The starting design is a helical minibinder of 76 residues, set against the strands and loops of a nitroreductase family deazaflavin-dependent oxidoreductase from Chloroflexota.

Target sequence: MAESIEGRLGAEPYAYLTTTGRRSGEPREIEIWFAAQGDTIYLLNGGGSKPAGAADWVRNLRALPAAIVRIGGERFTAVPRFIAGAGTEDRLARDLLFAKYQPGNAGDLVGWRETGYPVALDLRPA

Starting binder: MTEAEKNVEKLIRYLRKIVKNPKNTEKVEETVMILVAAIVVNGLEEKFPELREIMKQYPGGEEILKSIKRIWGVKD

Predicted complex (target, then binder):
Amino acid sequence: MAESIEGRLGAEPYAYLTTTGRRSGEPREIEIWFAAQGDTIYLLNGGGSKPAGAADWVRNLRALPAAIVRIGGERFTAVPRFIAGAGTEDRLARDLLFAKYQPGNAGDLVGWRETGYPVALDLRPA
Amino acid sequence: MTEAEKNVEKLIRYLRKIVKNPKNTEKVEETVMILVAAIVVNGLEEKFPELREIMKQYPGGEEILKSIKRIWGVKD
Repeated sequence: MAESIEGRLGAEPYAYLTTTGRRSGEPREIEIWFAAQGDTIYLLNGGGSKPAGAADWVRNLRALPAAIVRIGGERFTAVPRFIAGAGTEDRLARDLLFAKYQPGNAGDLVGWRETGYPVALDLRPA
Repeated sequence: MTEAEKNVEKLIRYLRKIVKNPKNTEKVEETVMILVAAIVVNGLEEKFPELREIMKQYPGGEEILKSIKRIWGVKD
């Protein structure tokens, strides 16, 4: 997989996601954890004190389903897929993110893995 | 008007603002990248003539739009 985003950029620590603010209509960039498989990345909206799917970046993607992703200096157009719960891709997304970030994390990420809301982003080169 | 169309129109208003500064190339490129993707995904291709008129105001803007439309298989 030397030429895929996974092979080239999968070890990068962060993605930078630019969504369109659903109220302002203006771009909003955040730093976010990601796990890559092929040319798709998976993000996870943590549960925290809000319902799953409540984060602004998720709401923005639902309102305008196109974004910019920057990883390791490379820029991509991203189109979201909202993953149906309890399926194979749902489990894969959670497990990939956990495997990537748990070893370096001081805290236990099991709760985050199990209560989060995964979103897939299919990437195209800019 | 659909929610997607409303949000595309908001982003077009943002684009109109940022093209006034010729130093905004990165912001302009990223905004057009999002707009072209959103237009194609949501079947809003009637917005492309408006987008072209805005980009005429920007240095190299028509070429920016052309290049991004090509990524999505949209004819010039």

All structures and binding outcomes here are computed predictions, with no experiment behind them.

On the binder's helix 1, Asn7 and Lys10 hydrogen-bond to the target's backbone, Leu11 and Tyr14 lie against target Pro27, and Lys17 pairs with target Glu26. Helix 2 lays Met33 and Ile34 on the strand carrying target Ile68, while its Glu29 and Glu30 form salt bridges with target Arg75. From helix 4, Ile71 and Trp72 reach the target's C-terminal end. Each step modifies the best design so far, called the reference.

Step 1 is Tyr14Met + Ile34Phe, and the prediction is a large loss in affinity. In the reference, Tyr14 covers target Glu26 and Pro27, and Ile34 fits against target Ala66, Ala67 and Ile68. The variant cannot be placed reliably on the target. A phenyl ring may be too bulky for that strand, but this pair does not separate the two replacements. Both are discarded.

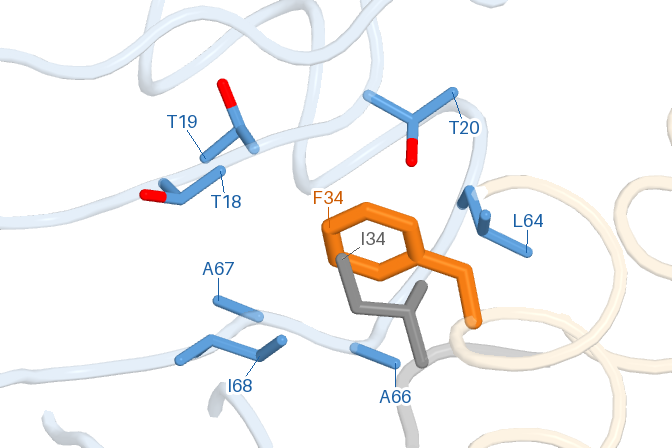
Ile34Phe near target Ala66, Ala67 and Ile68, with the old side chain gray, the new one orange and target residues blue. Throughout, dashed lines are the polar contacts of just the one model drawn; a bond that most other predictions lack is treated as absent in the text.

In step 2, the computed affinity of Glu30Asp declines relative to the reference. The shorter acid keeps the salt bridge to target Arg75 and the contact with target Ile68, but no longer lies along the arginine. Binder Met33 also loses target Arg75, and binder Leu11 loses target Pro27. Shortening seems to loosen the packing in this setting, and Glu30 stays.

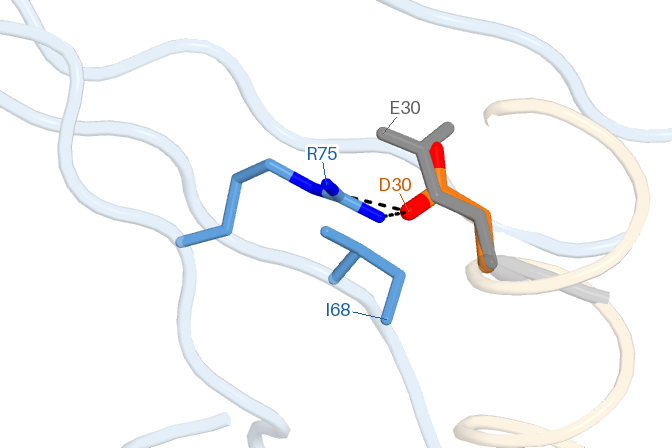
Glu30Asp beside target Ile68 and Arg75.

With Leu11Asn + Glu29Lys, step 3, the binder is predicted to bind far less tightly. Leu11 had rested on target Thr20 and Pro27, and Glu29 had paired with target Arg75; now no dependable binding mode emerges. A polar amide in a packing position and a positive charge facing arginine could each be responsible. Neither is kept.

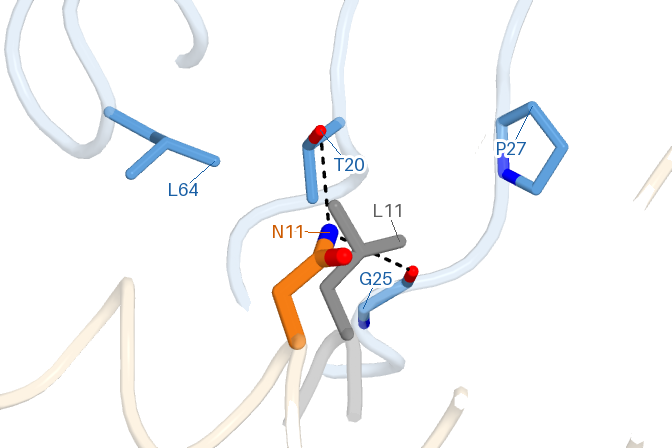
Leu11Asn among target Thr20, Pro27 and Leu64.

Given Thr2Ser + Ile71Thr in step 4, predicted binding rises. Binder position 2, in a loop, makes no lasting contact with either side chain. On helix 4, Ile71 had leaned on target Ala126, whereas Thr71 makes a backbone hydrogen bond to target Arg124. That exchange is the likelier cause, though it is not tested alone. Both replacements enter the reference.

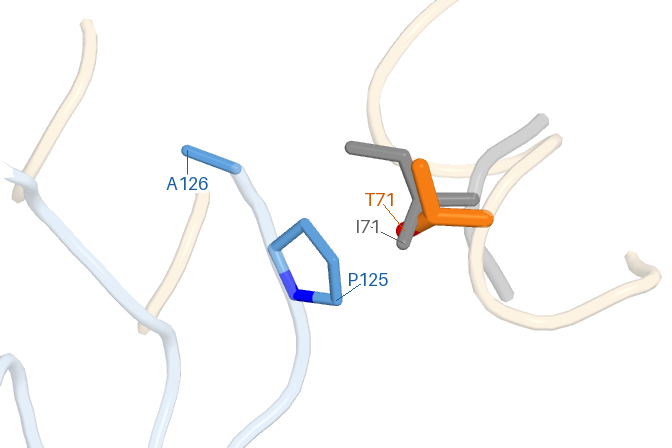
Ile71Thr next to target Pro125 and Ala126.

Step 5 is Met33Ala + Asn42Ala + Glu46Asp + Ser67Arg, whose modelled affinity comes out ahead of the reference. Met33 had spread over target Ile68, Arg75, Thr77 and Ala126; alanine only grazes Ile68 and Thr77. Arg67 gains a hydrogen bond to the backbone of target Ala126, while Ala42 and Asp46 have no steady partner. Binder Glu26 takes over from Glu29 in pairing with target Arg75, and binder Val41 settles on target Pro65. Removing bulk may let helix 2 seat better, but no single replacement can claim the gain. All four carry forward.

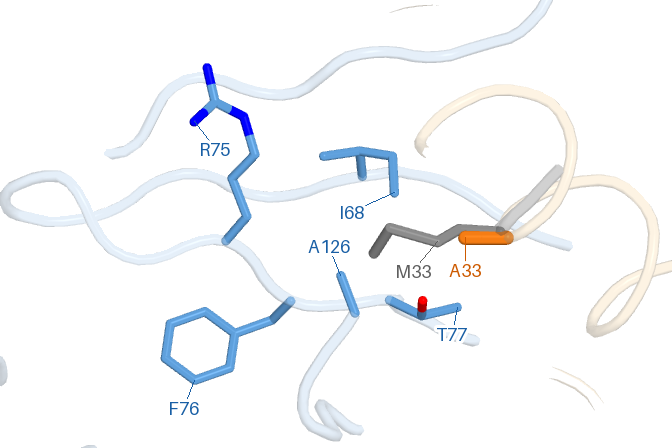
Met33Ala facing target Ile68, Arg75, Thr77 and Ala126.

The binder with Glu30Val + Ile34Leu, step 6, is a weaker predicted hit than the reference. Valine touches target Arg75 but cannot form the salt bridge, and it leaves target Ile68. Leu34 keeps the isoleucine's partners and adds target Pro27. Binder Glu29 resumes pairing with the arginine, while Val41 leaves target Pro65. The new contacts apparently do not repay the losses, and the pair is dropped.

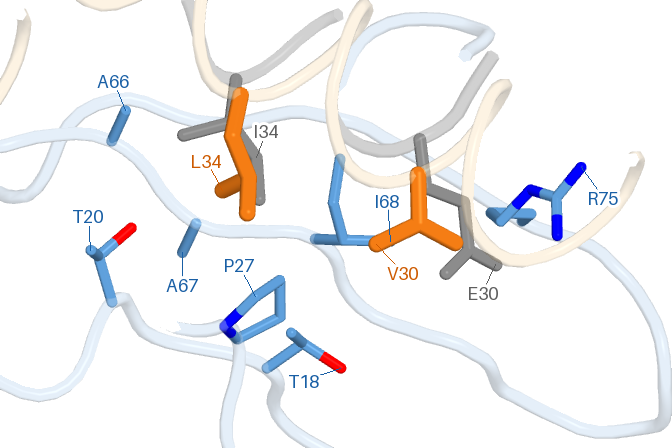
Ile34Leu and Glu30Val with target Pro27, Ala66, Ile68 and Arg75.

Step 7, Arg67Phe, gives essentially no change in predicted affinity. The hydrogen bond to target Ala126 disappears, the ring finds no steady partner, and target Arg75 switches from binder Glu26 to Glu29. That hydrogen bond seems to be worth little. With nothing gained, Arg67 remains.

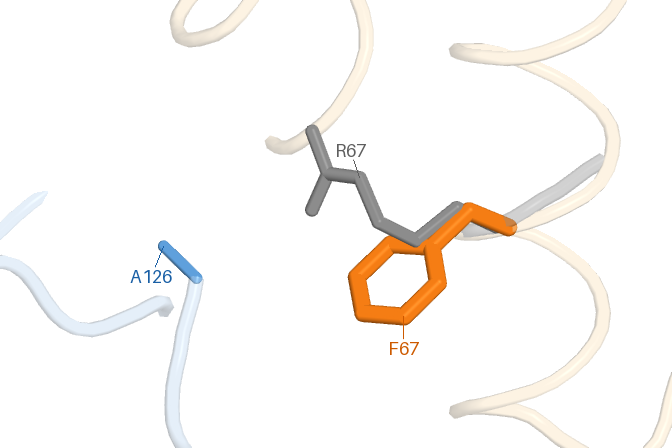
Arg67Phe near target Ala126.

In step 8, Ala4Ser + Tyr14Leu + Glu30Ser + Ala37Met, computed affinity declines steeply, and no trustworthy complex forms. Ala4 had only brushed target Ala63, and Ala37 target Ala66 and Thr77. Methionine may crowd the latter site, while Ser30 lacks the charge for target Arg75 and Leu14 removes the ring over target Pro27. The causes cannot be separated, and the reference stands.

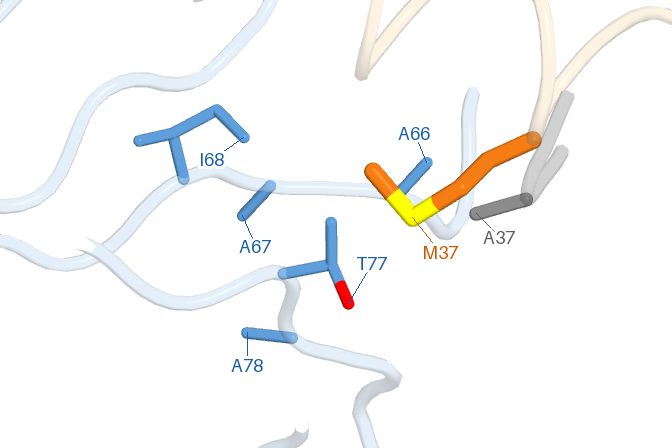
Ala37Met opposite target Ala66, Ile68 and Thr77.

Step 9 returns to Glu30Asp, and the binder is predicted to bind more tightly. Aspartate again gives up packing along target Arg75 and keeps target Ile68, but now it forms salt bridges with both target Arg70 and Arg75. Compare step 2: the replacement is identical, but the background differs. Perhaps trimming nearby Met33 lets the shorter acid sit between the two arginines. Asp30 joins the reference.

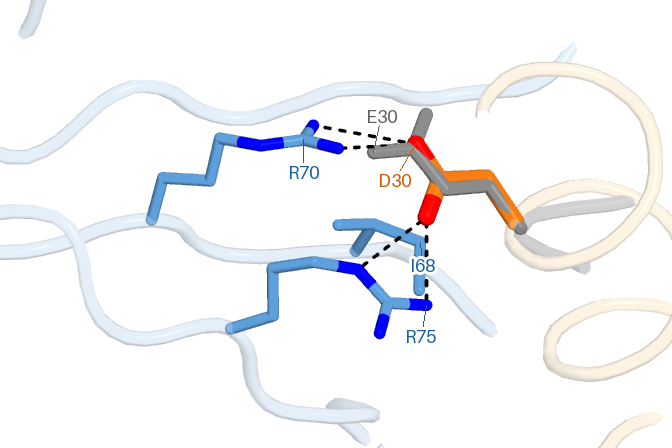
Glu30Asp with target Ile68, Arg70 and Arg75.

Given Glu26Asp + Glu29Asp + Ala38Met + Thr71Val in step 10, modelled binding drops sharply. Neither shortened acid holds the target, so the bridge from binder Glu26 to target Arg70 is gone. Ala38 had sat against target Leu64, whereas methionine lies on target Thr18 and Thr19, and binder Val41 loses target Pro65. This suggests that the larger side chain displaces helix 2. Val71 retains the backbone bond to target Arg124, which evidently needs no hydroxyl. None of the four is kept.

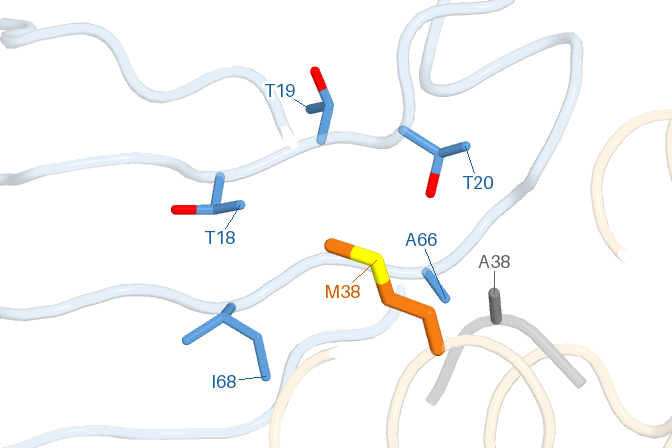
Ala38Met near target Thr18, Thr19 and Thr20, with the old binder laid onto the new pose.

Step 11 is Ile34Phe alone, and its predicted affinity comes out far behind. The fit against target Ala66, Ala67 and Ile68 gives way to no reliable placement at all. This isolates one replacement from step 1 and shows that it suffices to disrupt the current interface. The site probably suits a compact aliphatic group and lacks room for a rigid ring. Ile34 stays.

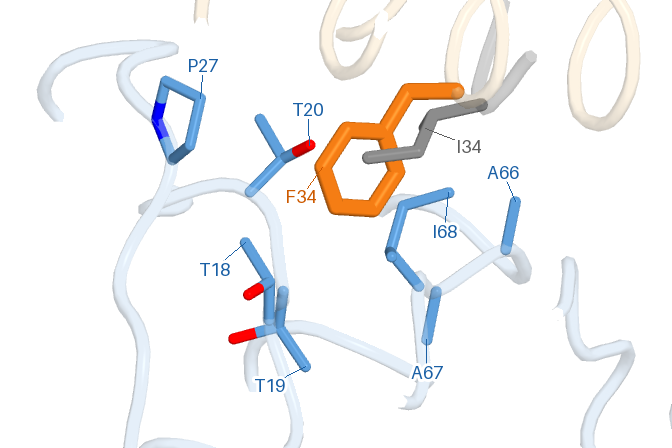
Ile34Phe amid target Thr18, Thr20, Ala66 and Ile68.

The binder with Glu3His + Lys10Arg + Glu29Pro + Ile34Lys, step 12, is a far weaker predicted hit, with no convincing docked arrangement. Glu3 and Glu29 had been marginal contacts, while Lys10 had bonded to the backbone of target Arg22. Lys34 brings a charge to a nonpolar patch, and Pro29 could distort helix 2. Either is a plausible cause, and the set is discarded.

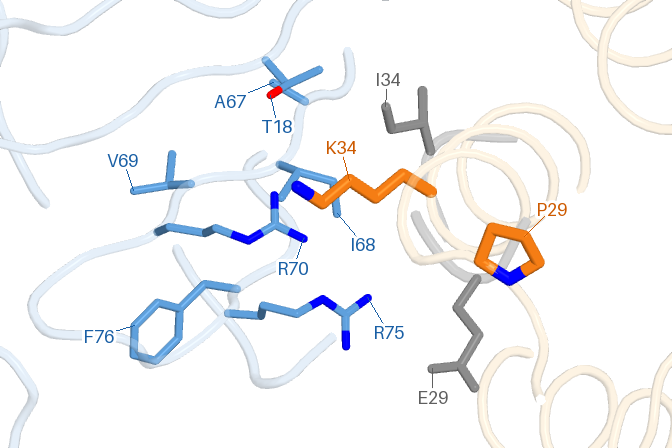
Ile34Lys and Glu29Pro near target Ile68, Arg70 and Arg75, with the variant laid onto the earlier design's pose.

Step 13, Asn7Trp + Glu29Tyr + Ala37Ile + Trp72Asp, brings a large computed loss in affinity. Trp7 adds contact with target Arg22 but gives up the hydrogen bond to target Ala63, and binder Lys10 loses its bond too. Tyr29 reaches target Arg75 and Ala126, and Ile37 presses on target Ala66 and Thr77. Asp72 hydrogen-bonds to target Thr77 and Arg124, in place of the indole's broad cover of target Val79 and Arg124. Losing that cover and the helix 1 bonds may outweigh all the additions. The reference is unchanged.

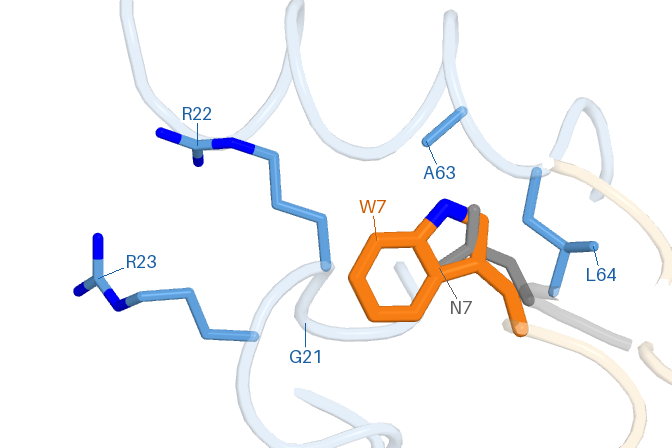
Asn7Trp beside target Arg22, Ala63 and Leu64.

In step 14, the computed affinity of Arg67Asn is on par with the reference. The shorter, neutral side chain loses the bond to target Ala126, and the other contacts hold. This agrees with step 7, and Arg67 is retained.

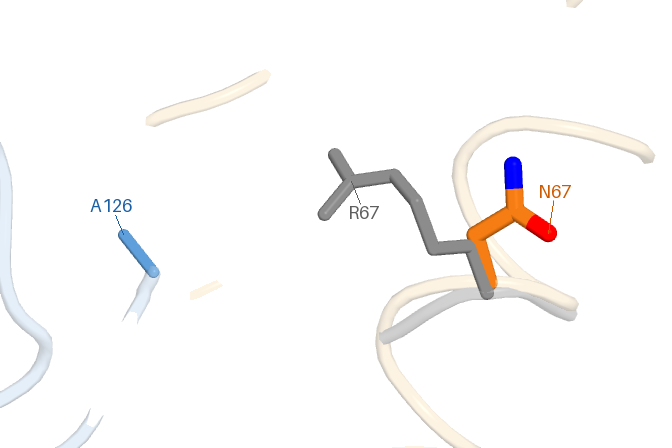
Arg67Asn near target Ala126.

With Arg67Ser, step 15, the binder is expected to bind about as tightly. Restoring the original serine removes the bond to target Ala126, and binder Asn7 also loses its bond to target Ala63. Arginine stays in the reference, but the reversion suggests that it was not the main source of the gain in step 5.

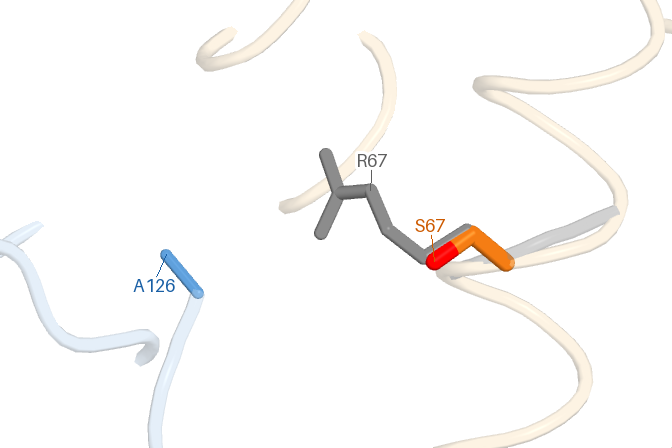
Arg67Ser near target Ala126.

Given Ala33Val in step 16, predicted binding drops greatly. Valine makes fuller contact with target Ile68 than alanine did, and binder Ile34, Arg67 and Trp72 gain packing too. However, binder Asn7, Lys10 and Val41 lose their packing on target Leu64, Gly25 and Pro65, respectively. A beta-branched side chain, bulky near the backbone and less comfortable in a helix than alanine or methionine, may wedge the binder out of position. Ala33 stays.

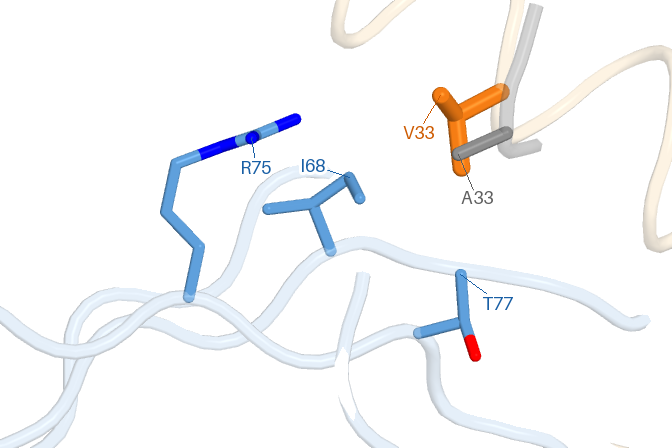
Ala33Val facing target Ile68, Arg75 and Thr77.

Step 17 combines Ile34Phe + Arg67Phe, and modelled affinity comes out far behind the reference. No credible complex remains to show the former contacts with the target's Ile68 strand and Ala126. Since Arg67Phe was neutral alone and Ile34Phe was disruptive alone, position 34 is the likely cause. Neither is adopted.

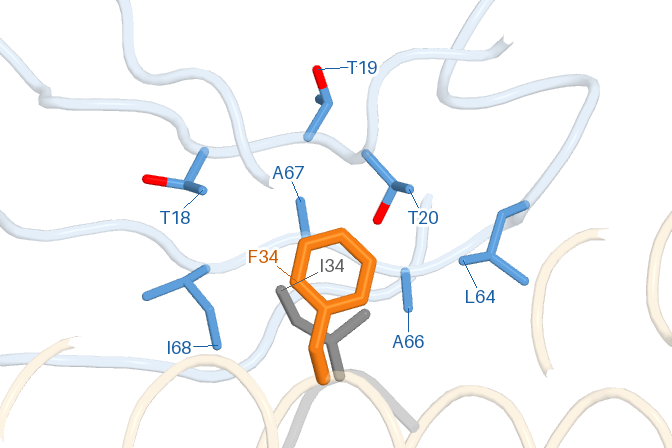
Ile34Phe near target Leu64, Ala66, Ala67 and Ile68.

The binder with Glu3Arg + Lys17His + Asp30Val + Trp72Gln, step 18, is a much weaker predicted hit. Arg3 gains contact with target Ala63, but His17 loses the salt bridge to target Glu26. Val30 abandons both target arginines for target Thr18 and Pro27, and Gln72 meets target Thr77 instead of Val79 and Arg124. Stripping charge pairs and aromatic packing together probably shifts the binder. The set is dropped.

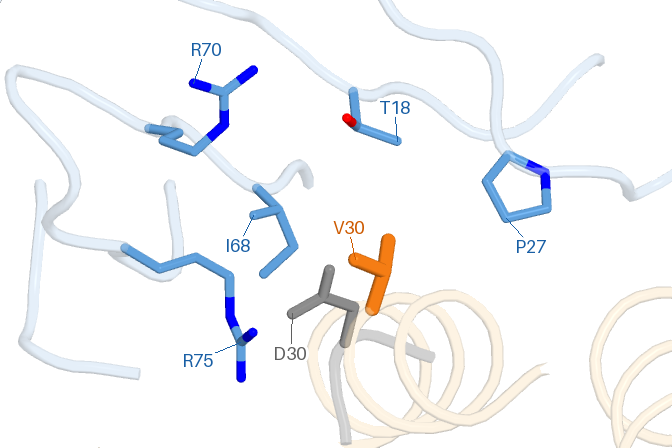
Asp30Val with target Thr18, Pro27, Arg70 and Arg75.

Step 19, Asn7Gln + Tyr14Ser, yields about the same predicted affinity. Gln7 stays against target Ala63 and Leu64 but moves its hydrogen bond to the backbone of target Arg22. Ser14 gives up the ring's packing and only skims target Gly25. Binder Lys10 gains a bond to the backbone of target Arg23, while Leu11 leaves target Thr20. Either Tyr14 is dispensable or the new bonds compensate. The reference holds.

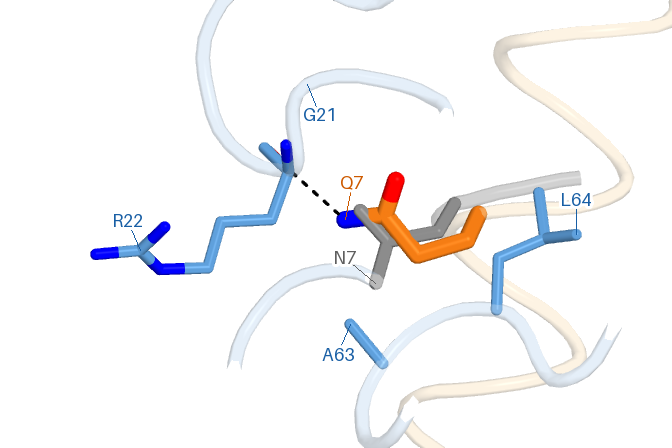
Asn7Gln beside target Arg22, Ala63 and Leu64.

The best design is the one from step 9, predicted to bind far better than the start and with a confidently modelled interface. It carries Thr2Ser + Glu30Asp + Met33Ala + Asn42Ala + Glu46Asp + Ser67Arg + Ile71Thr.

Final binder: MSEAEKNVEKLIRYLRKIVKNPKNTEKVEDTVAILVAAIVVAGLEDKFPELREIMKQYPGGEEILKRIKRTWGVKD

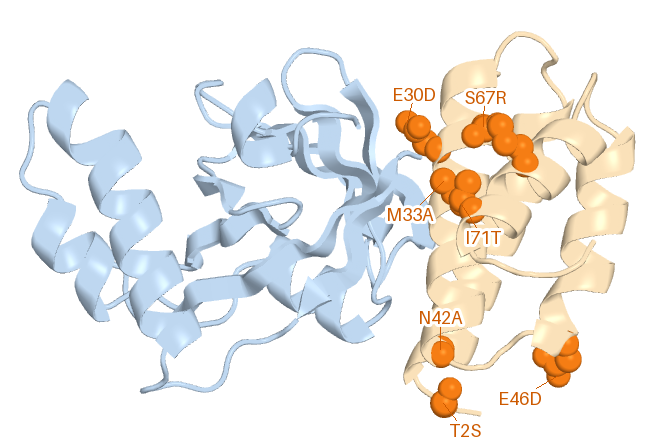
The whole final complex, with the target pale blue, the binder pale orange and side chains that differ from the start as orange spheres.

Against this target, the predictions favor a closely seated helix 2, with Ile34 on target Ala66 to Ile68, a small alanine at 33, and Val41 on target Pro65 and Val79. They favor acids facing target Arg70 and Arg75: glutamate at binder position 26 and, in the later background that includes Ala33, aspartate at 30. On the flanks, the favored design keeps hydrogen-bond donors at 7 and 10, nonpolar Leu11, positive Lys17, a backbone bond from 71, and Trp72 across target Val79 and Arg124. Binder position 67 tolerates varied side chains. The clearest things to avoid are phenylalanine at 34 and valine at 33. Combined replacements also argue, less directly, against a charge at 34, added bulk at 37 or 38, a neutral residue at 30, and small polar residues at 11 or 72.